Target, plasmid stabilization protein: MTHRVVFSEAAEKDLLDLLIYLVPQAGERIARAYVDRLIDYCSDFDTFPERGTRHDDVRPGLRTVGYRRRATIAFTIKDKTVTIVRIFHGGRDVILSDEDDAF

Starting nanobody, numbered sequentially along the chain: QLQLVESGGGLVQPGGSLRLSCEASGSIFSDYAMAWYRQAPGKQRELVAWITIHSLTFYADSVKGRFTISRDNAKNTVYLQMNSLRPEDTAIYYCAANRLVRFGRPDHWGKGTPVTVSS

Modelled complex:
Amino acid sequence: MTHRVVFSEAAEKDLLDLLIYLVPQAGERIARAYVDRLIDYCSDFDTFPERGTRHDDVRPGLRTVGYRRRATIAFTIKDKTVTIVRIFHGGRDVILSDEDDAF
Amino acid sequence: QLQLVESGGGLVQPGGSLRLSCEASGSIFSDYAMAWYRQAPGKQRELVAWITIHSLTFYADSVKGRFTISRDNAKNTVYLQMNSLRPEDTAIYYCAANRLVRFGRPDHWGKGTPVTVSS
Repeated sequence: MTHRVVFSEAAEKDLLDLLIYLVPQAGERIARAYVDRLIDYCSDFDTFPERGTRHDDVRPGLRTVGYRRRATIAFTIKDKTVTIVRIFHGGRDVILSDEDDAF
Repeated sequence: QLQLVESGGGLVQPGGSLRLSCEASGSIFSDYAMAWYRQAPGKQRELVAWITIHSLTFYADSVKGRFTISRDNAKNTVYLQMNSLRPEDTAIYYCAANRLVRFGRPDHWGKGTPVTVSS
């Protein structure tokens, strides 16, 4: 194991909001499976986490990577920890605040 | 290995209340998202409520406003407060856990505690 992957409170809320959005459209089982696959993808950042696009102009150390052209995962790498800061779904622009780092 | 033990089930009249408890052992409880599921006779097991590591909550539509999930990390315990109980709430209630915020199949299950709502 090379890195620990953690989800901020804001990222947890993003995932719950996504689930609530998807349930009416796909049914609960399919929506839960989709969100869990997204979580699994983020968890794989424990190896080779230096991926995606750097956005140091927004926040030092910030990176983003796309997931299935449907979501943008914003994360930081510090020491041996990858922090998933936000998850934007549906083509949203990356928008961050100081509270997005809460773990 | 995380182990989960439910308690607090029983027989209750319609409109009554019960509080279920689930005590965890064998791992770091604060690293787990927790959930309650239920399975009525002849039905598939269904999600009742989730609580994340940061205590964000999610409820099935059938229990919103009547049930409240909560956690106490100091006691390694998750609770389900069930108010305004109805006969259709009759089921075996299972405590469940995942290390991450996961909404699919839980990694860890308790053995269940039966709840019967009947006159």

Nothing here is measured: all structures and effects on binding are computed predictions.

## Mutant 1: T52S and R102K

After T52S and R102K, the binder is predicted to gain affinity over the starting sequence. In CDR2, Ser52 keeps threonine's hydrogen bond to target Glu12 but no longer packs against it. In CDR3, Lys102 inherits the salt bridge to target Asp40, while binder Phe103 loses a backbone hydrogen bond to target Arg32. These contacts do not explain the gain. Both mutations enter the parent sequence.

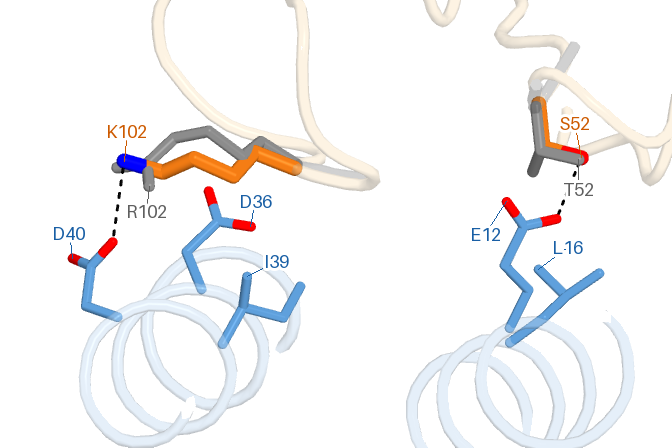
T52S and R102K near target Glu12 and Asp40, with old side chains gray, new ones orange and target residues blue. In every panel, a dashed line is a polar contact in that particular model; the text follows the consensus of the predictions, so the two can differ.

## Mutant 2: F103N

The F103N change seems to hurt predicted binding badly. In the parent, binder Phe103 lies against target Leu16, Leu19, Arg32, Val35 and Ile39. The mutant cannot be placed reliably, probably because a small, polar asparagine cannot cover this largely hydrophobic patch.

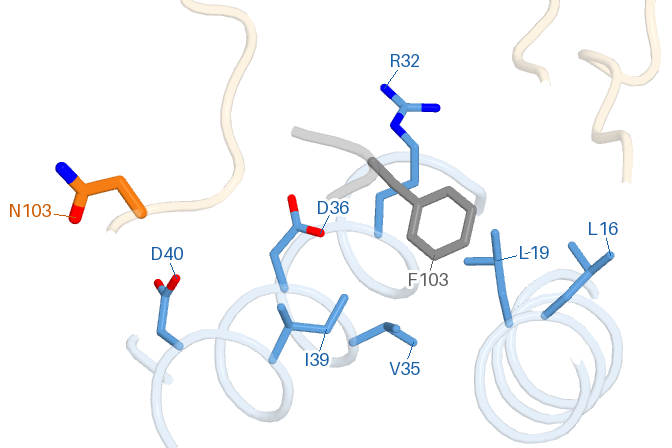
F103N laid onto the parent's pose, near target Leu16, Leu19 and Val35.

## Mutant 3: H54R

With H54R, interaction with the target is expected to be strongly disfavoured. His54 in CDR2 rests against target Glu9 and Glu12 and hydrogen-bonds to the latter. Arginine leaves the binding mode uncertain despite these acidic neighbours, suggesting that fit matters more here than charge.

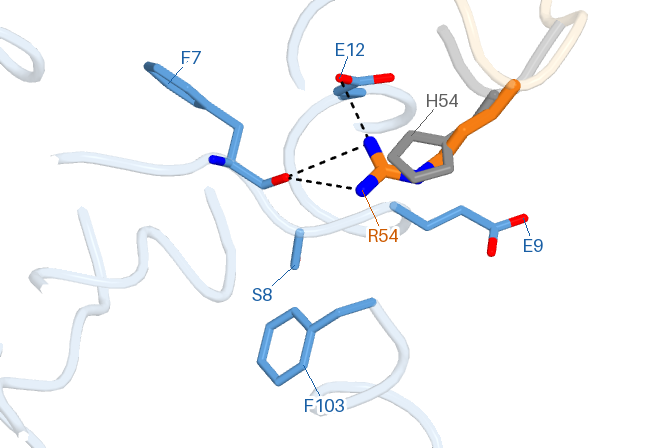
H54R near target Glu9 and Glu12.

## Mutant 4: H54R and G104H

H54R with G104H raises a flag for a large predicted affinity loss. Alongside the histidine, this replaces binder Gly104, whose backbone hydrogen-bonds to target Asp36. No dependable complex emerges. H54R is already damaging alone, so the effect of G104H is unknown.

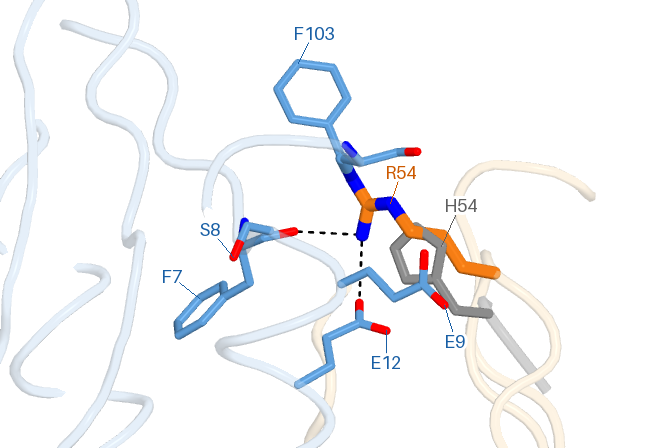
H54R beside target Ser8, Glu9 and Glu12.

## Mutant 5: T57V and F58R

The computed outcome of T57V with F58R is a large loss of binding. In the parent's CDR2, Thr57 only grazes target Leu16, whereas Phe58 covers target Leu16, Leu19 and Ile20. The mutant's placement is unresolved. A charge on that nonpolar surface is a plausible cause, but neither mutation is tested alone.

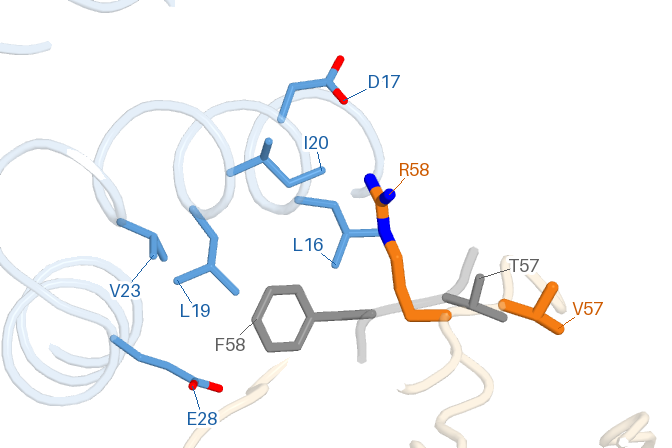
T57V and F58R near target Leu16, Leu19 and Ile20.

## Mutant 6: L56H

After L56H, the binder is predicted to lose affinity relative to the parent sequence. Leu56 in CDR2 sits against target Glu12 and Lys13. Histidine keeps Lys13 but trades Glu12 for Glu9, and binder Val101 loses touch with target Ile39. Leucine may better suit the aliphatic stems of these charged residues.

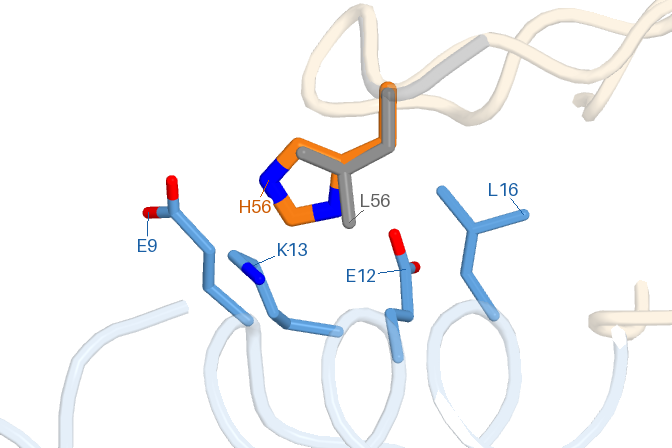
L56H near target Glu9, Glu12 and Lys13.

## Mutant 7: F58R and F103T

Together, F58R and F103T seem to hurt modelled binding. Binder Arg58 finds no stable partner. Binder Thr103 hydrogen-bonds to target Arg32 and Asp36 and still touches Leu19, but gives up Leu16, Val35 and Ile39. New hydrogen bonds from binder His54 to the target Phe7 backbone, and from binder Arg99 to target Ser43, apparently cannot replace the aromatic packing.

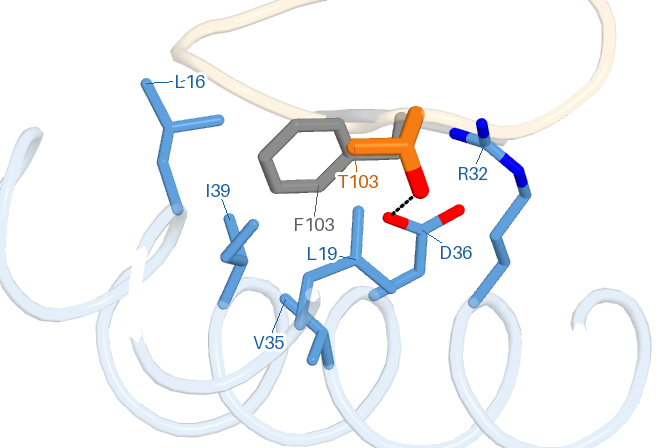
F103T near target Leu19, Arg32 and Asp36.

## Mutant 8: F103L

With F103L, interaction is expected to be disfavoured. Leucine retains the backbone hydrogen bond to target Asp36, but its packing shrinks to target Leu19. Hydrophobicity alone appears insufficient, and the patch probably needs the breadth of the ring.

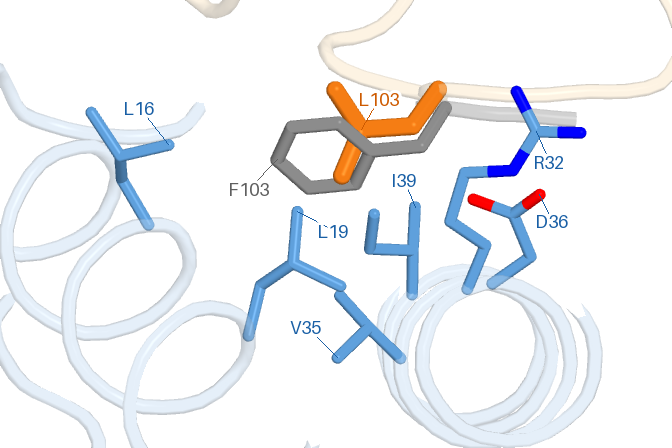
F103L near target Leu19, Val35 and Asp36.

## Mutant 9: V101Y

V101Y is flagged for a predicted affinity loss. Val101 in CDR3 nestles among target Phe7, Glu12, Leu15 and Ile39. Tyrosine adds a hydrogen bond to the Phe7 backbone but leaves Leu15 and Ile39, while binder Phe58 loses target Leu19. The ring may be too bulky for this site.

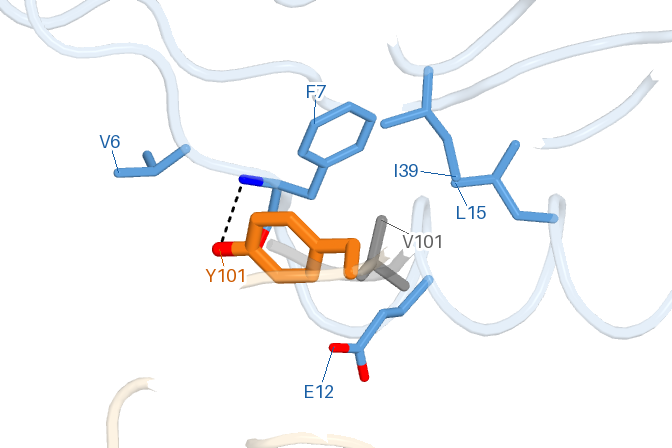
V101Y near target Phe7, Glu12 and Ile39.

## Mutant 10: F103R

The computed outcome of F103R is a large loss of binding. The ring's broad contact with the target helices gives way to a complex with no trustworthy arrangement. Arginine is large, but burying its charge beside target Leu19 and Arg32 is probably costly.

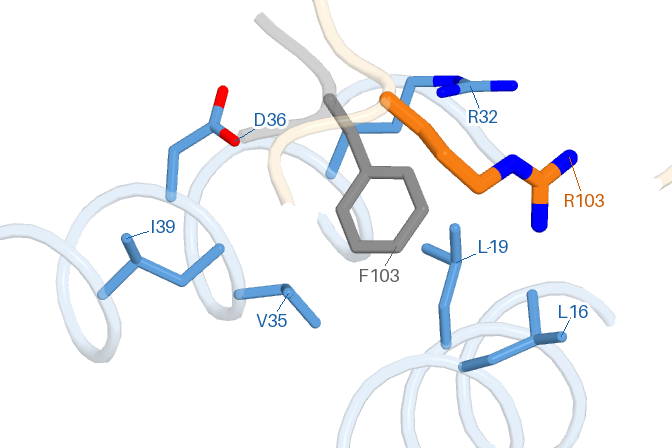
F103R near target Leu19, Arg32 and Val35.

## Mutant 11: F58D and F103V

After F58D and F103V, predicted affinity falls far below that of the parent sequence. Both rings that cover target Leu16 and Leu19 are gone, and the binder finds no convincing position. An acid and a short branched side chain are likely poor substitutes, though their effects cannot be separated.

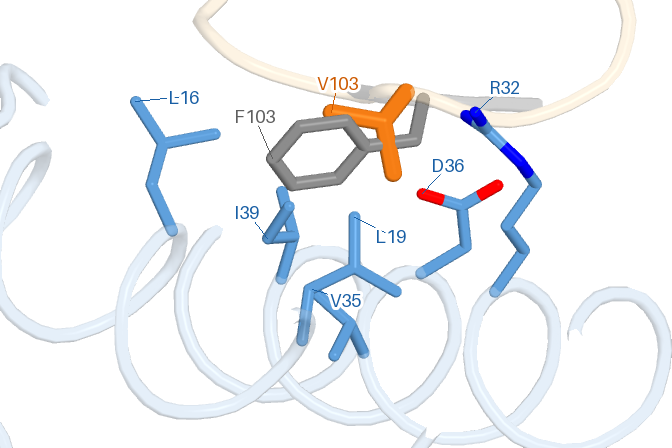
F103V near target Leu16, Leu19 and Ile39.

## Mutant 12: I53T and V101I

The I53T and V101I pair seems to do nothing to predicted affinity. Binder Thr53 hydrogen-bonds to target Glu12, which isoleucine only brushes. Binder Ile101 keeps valine's partners, and binder Phe103 reaches target Leu15. The added contacts bring no net benefit, and neither mutation is kept.

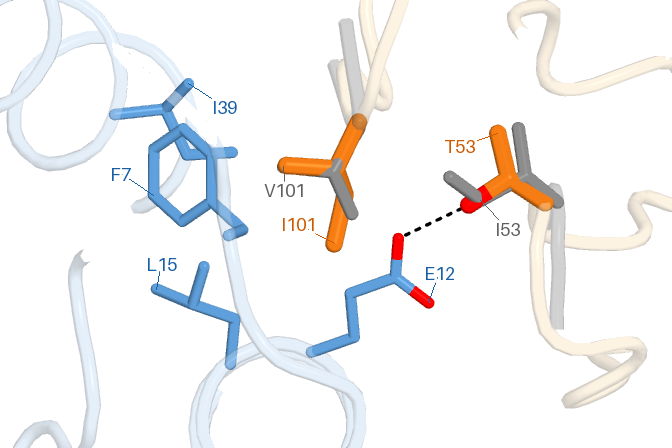
I53T and V101I near target Phe7, Glu12 and Leu15.

## Mutant 13: G104S

With G104S, interaction is expected to be favoured. Serine keeps this CDR3 position's backbone hydrogen bond to target Asp36 and adds another through its hydroxyl, a good partner for a carboxylate. Binder Lys102 now also leans on Asp36, binder Gln44 hydrogen-bonds to target Arg29, and the binder's Phe103 backbone regains target Arg32. The hydroxyl plausibly anchors the loop. G104S joins the parent sequence.

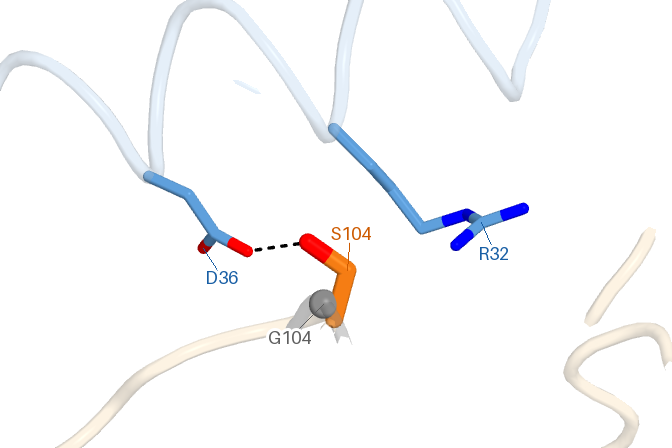
G104S near target Arg32 and Asp36.

## Mutant 14: V101L

The flag on V101L is a predicted drop in affinity. Leucine keeps valine's contacts with target Phe7, Glu12 and Ile39 but not Leu15. That difference need not be the cause; the longer, differently branched side chain may simply sit less comfortably.

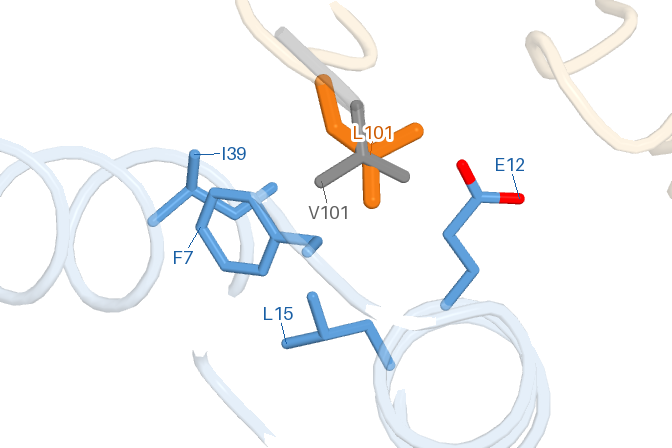
V101L near target Phe7, Leu15 and Ile39.

## Mutant 15: H54R

The computed outcome of H54R in the Ser104 parent is again a large loss of binding. Without histidine against target Glu9 and Glu12, the binder has no well-defined placement. The added CDR3 hydrogen bonds apparently cannot compensate.

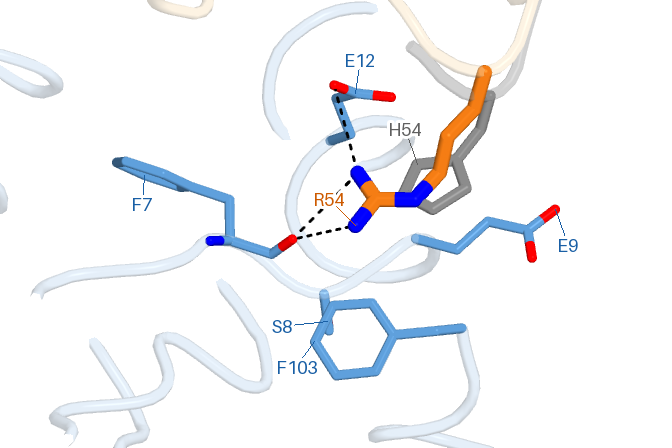
H54R among target Phe7, Glu9 and Glu12.

## Mutant 16: K102R and F103L

After K102R and F103L, the binder is predicted to have less affinity than the parent sequence. Binder Arg102 holds the salt bridge to target Asp40 but leaves Ile39. Binder Leu103 packs only against target Leu19, and the hydrogen bonds to target Arg29 and Arg32 gained with G104S disappear. F103L is the likelier cause, since it also loses ground alone.

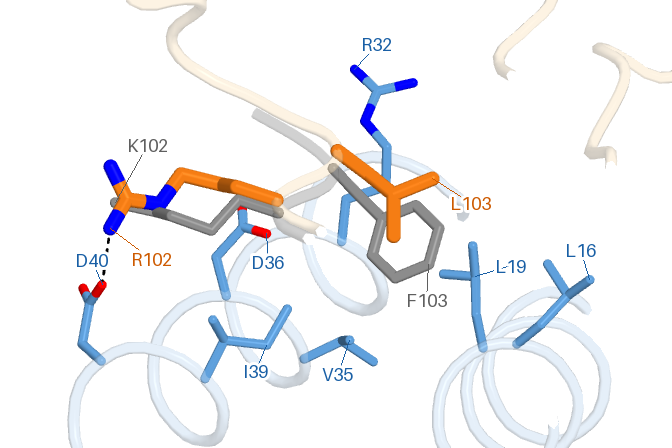
K102R and F103L near target Leu19, Asp36 and Asp40.

## Mutant 17: F58Y

The F58Y change seems to leave modelled binding about level. Tyrosine preserves the ring's contacts with target Leu16, Leu19 and Ile20 and adds a hydrogen bond to target Glu28. That bond may only repay the cost of displacing water. The parent keeps Phe58.

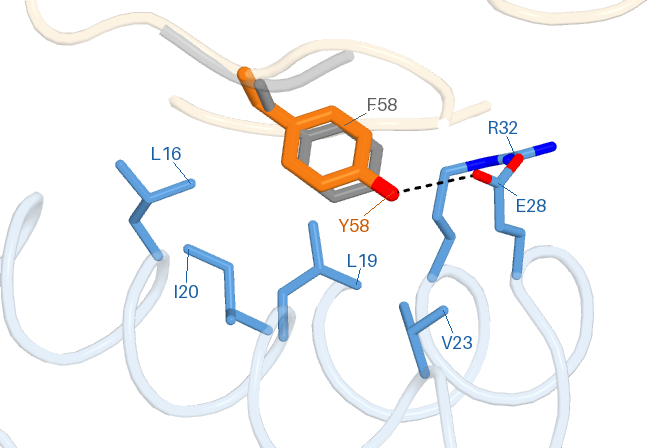
F58Y near target Leu16, Ile20 and Glu28.

## Mutant 18: V101P

With V101P, interaction is expected to be strongly favoured. Proline touches target Phe7, Glu12 and Ile39 and loses Leu15, just as leucine does, so its own contacts do not explain the gain. Elsewhere, binder Leu100 settles against target Ile39 and Ser43, and Asp31 in CDR1 forms a salt bridge with target Arg4, although binder Phe103 leaves Ile39. Proline's restricted backbone may hold CDR3 in a suitable shape. V101P joins the parent sequence.

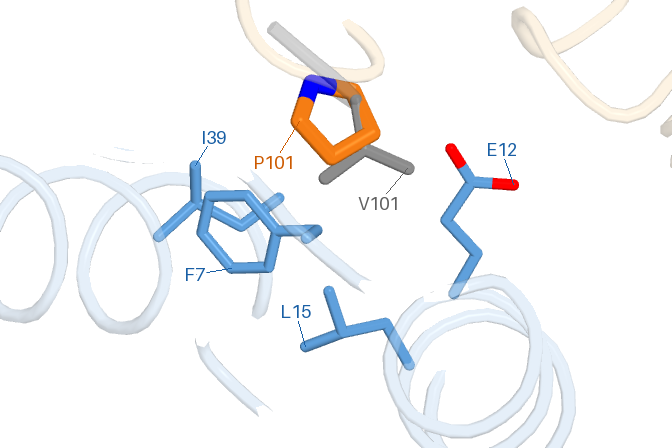
V101P near target Phe7, Glu12 and Ile39.

## Mutant 19: K102R

K102R is flagged as making no real difference to predicted affinity. Arginine loses lysine's contact with target Ile39 but keeps the packing against Asp36 and the salt bridge to Asp40. Either positive side chain appears adequate here, and the parent retains Lys102.

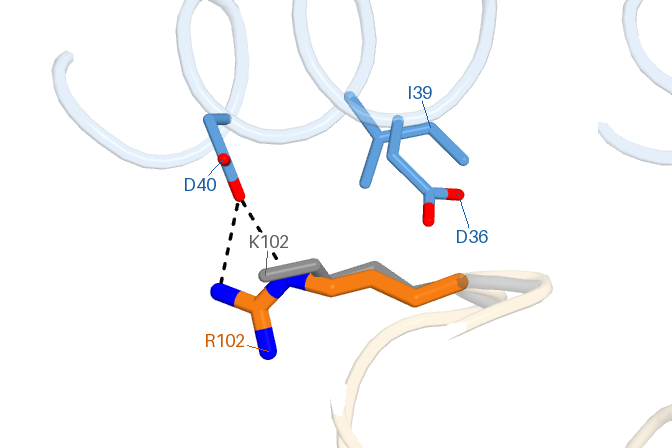
K102R near target Asp36, Ile39 and Asp40.

## The resulting design

Mutant 18 is the best overall. It carries T52S, V101P, R102K and G104S and is predicted to bind far better than the starting nanobody, with a confidently modelled interface.

Its sequence: QLQLVESGGGLVQPGGSLRLSCEASGSIFSDYAMAWYRQAPGKQRELVAWISIHSLTFYADSVKGRFTISRDNAKNTVYLQMNSLRPEDTAIYYCAANRLPKFSRPDHWGKGTPVTVSS

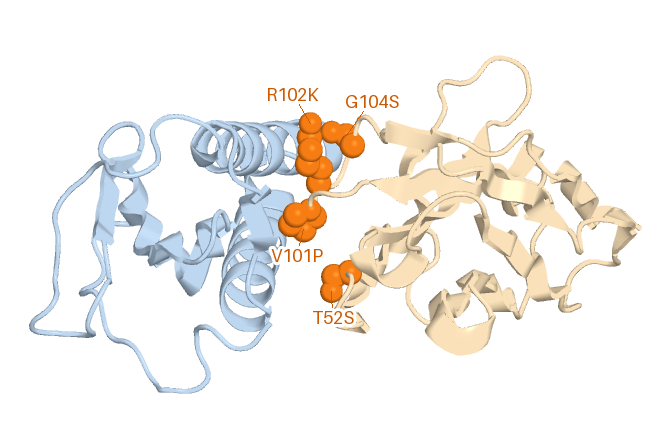
The whole final complex, with the target pale blue, the binder pale orange and side chains that differ from the start as orange spheres.

## What this target wants

The predictions favour aromatic rings over the hydrophobic patch around target Leu16 and Leu19: phenylalanine at binder position 103, and phenylalanine or tyrosine at 58. In CDR3 they also favour a compact, rigid proline at 101 against target Phe7 and Ile39, a positive side chain at 102 for target Asp40, and serine at 104 for target Asp36. Around target Glu12, the preferred CDR2 has Ser52 and His54 for hydrogen bonds and Leu56 for packing.

They argue against smaller or charged replacements for the binder's rings, and against arginine at binder position 54, histidine at 56, and leucine or tyrosine at 101. An extra hydrogen bond is not enough to expect tighter binding, especially when it comes at the cost of hydrophobic packing.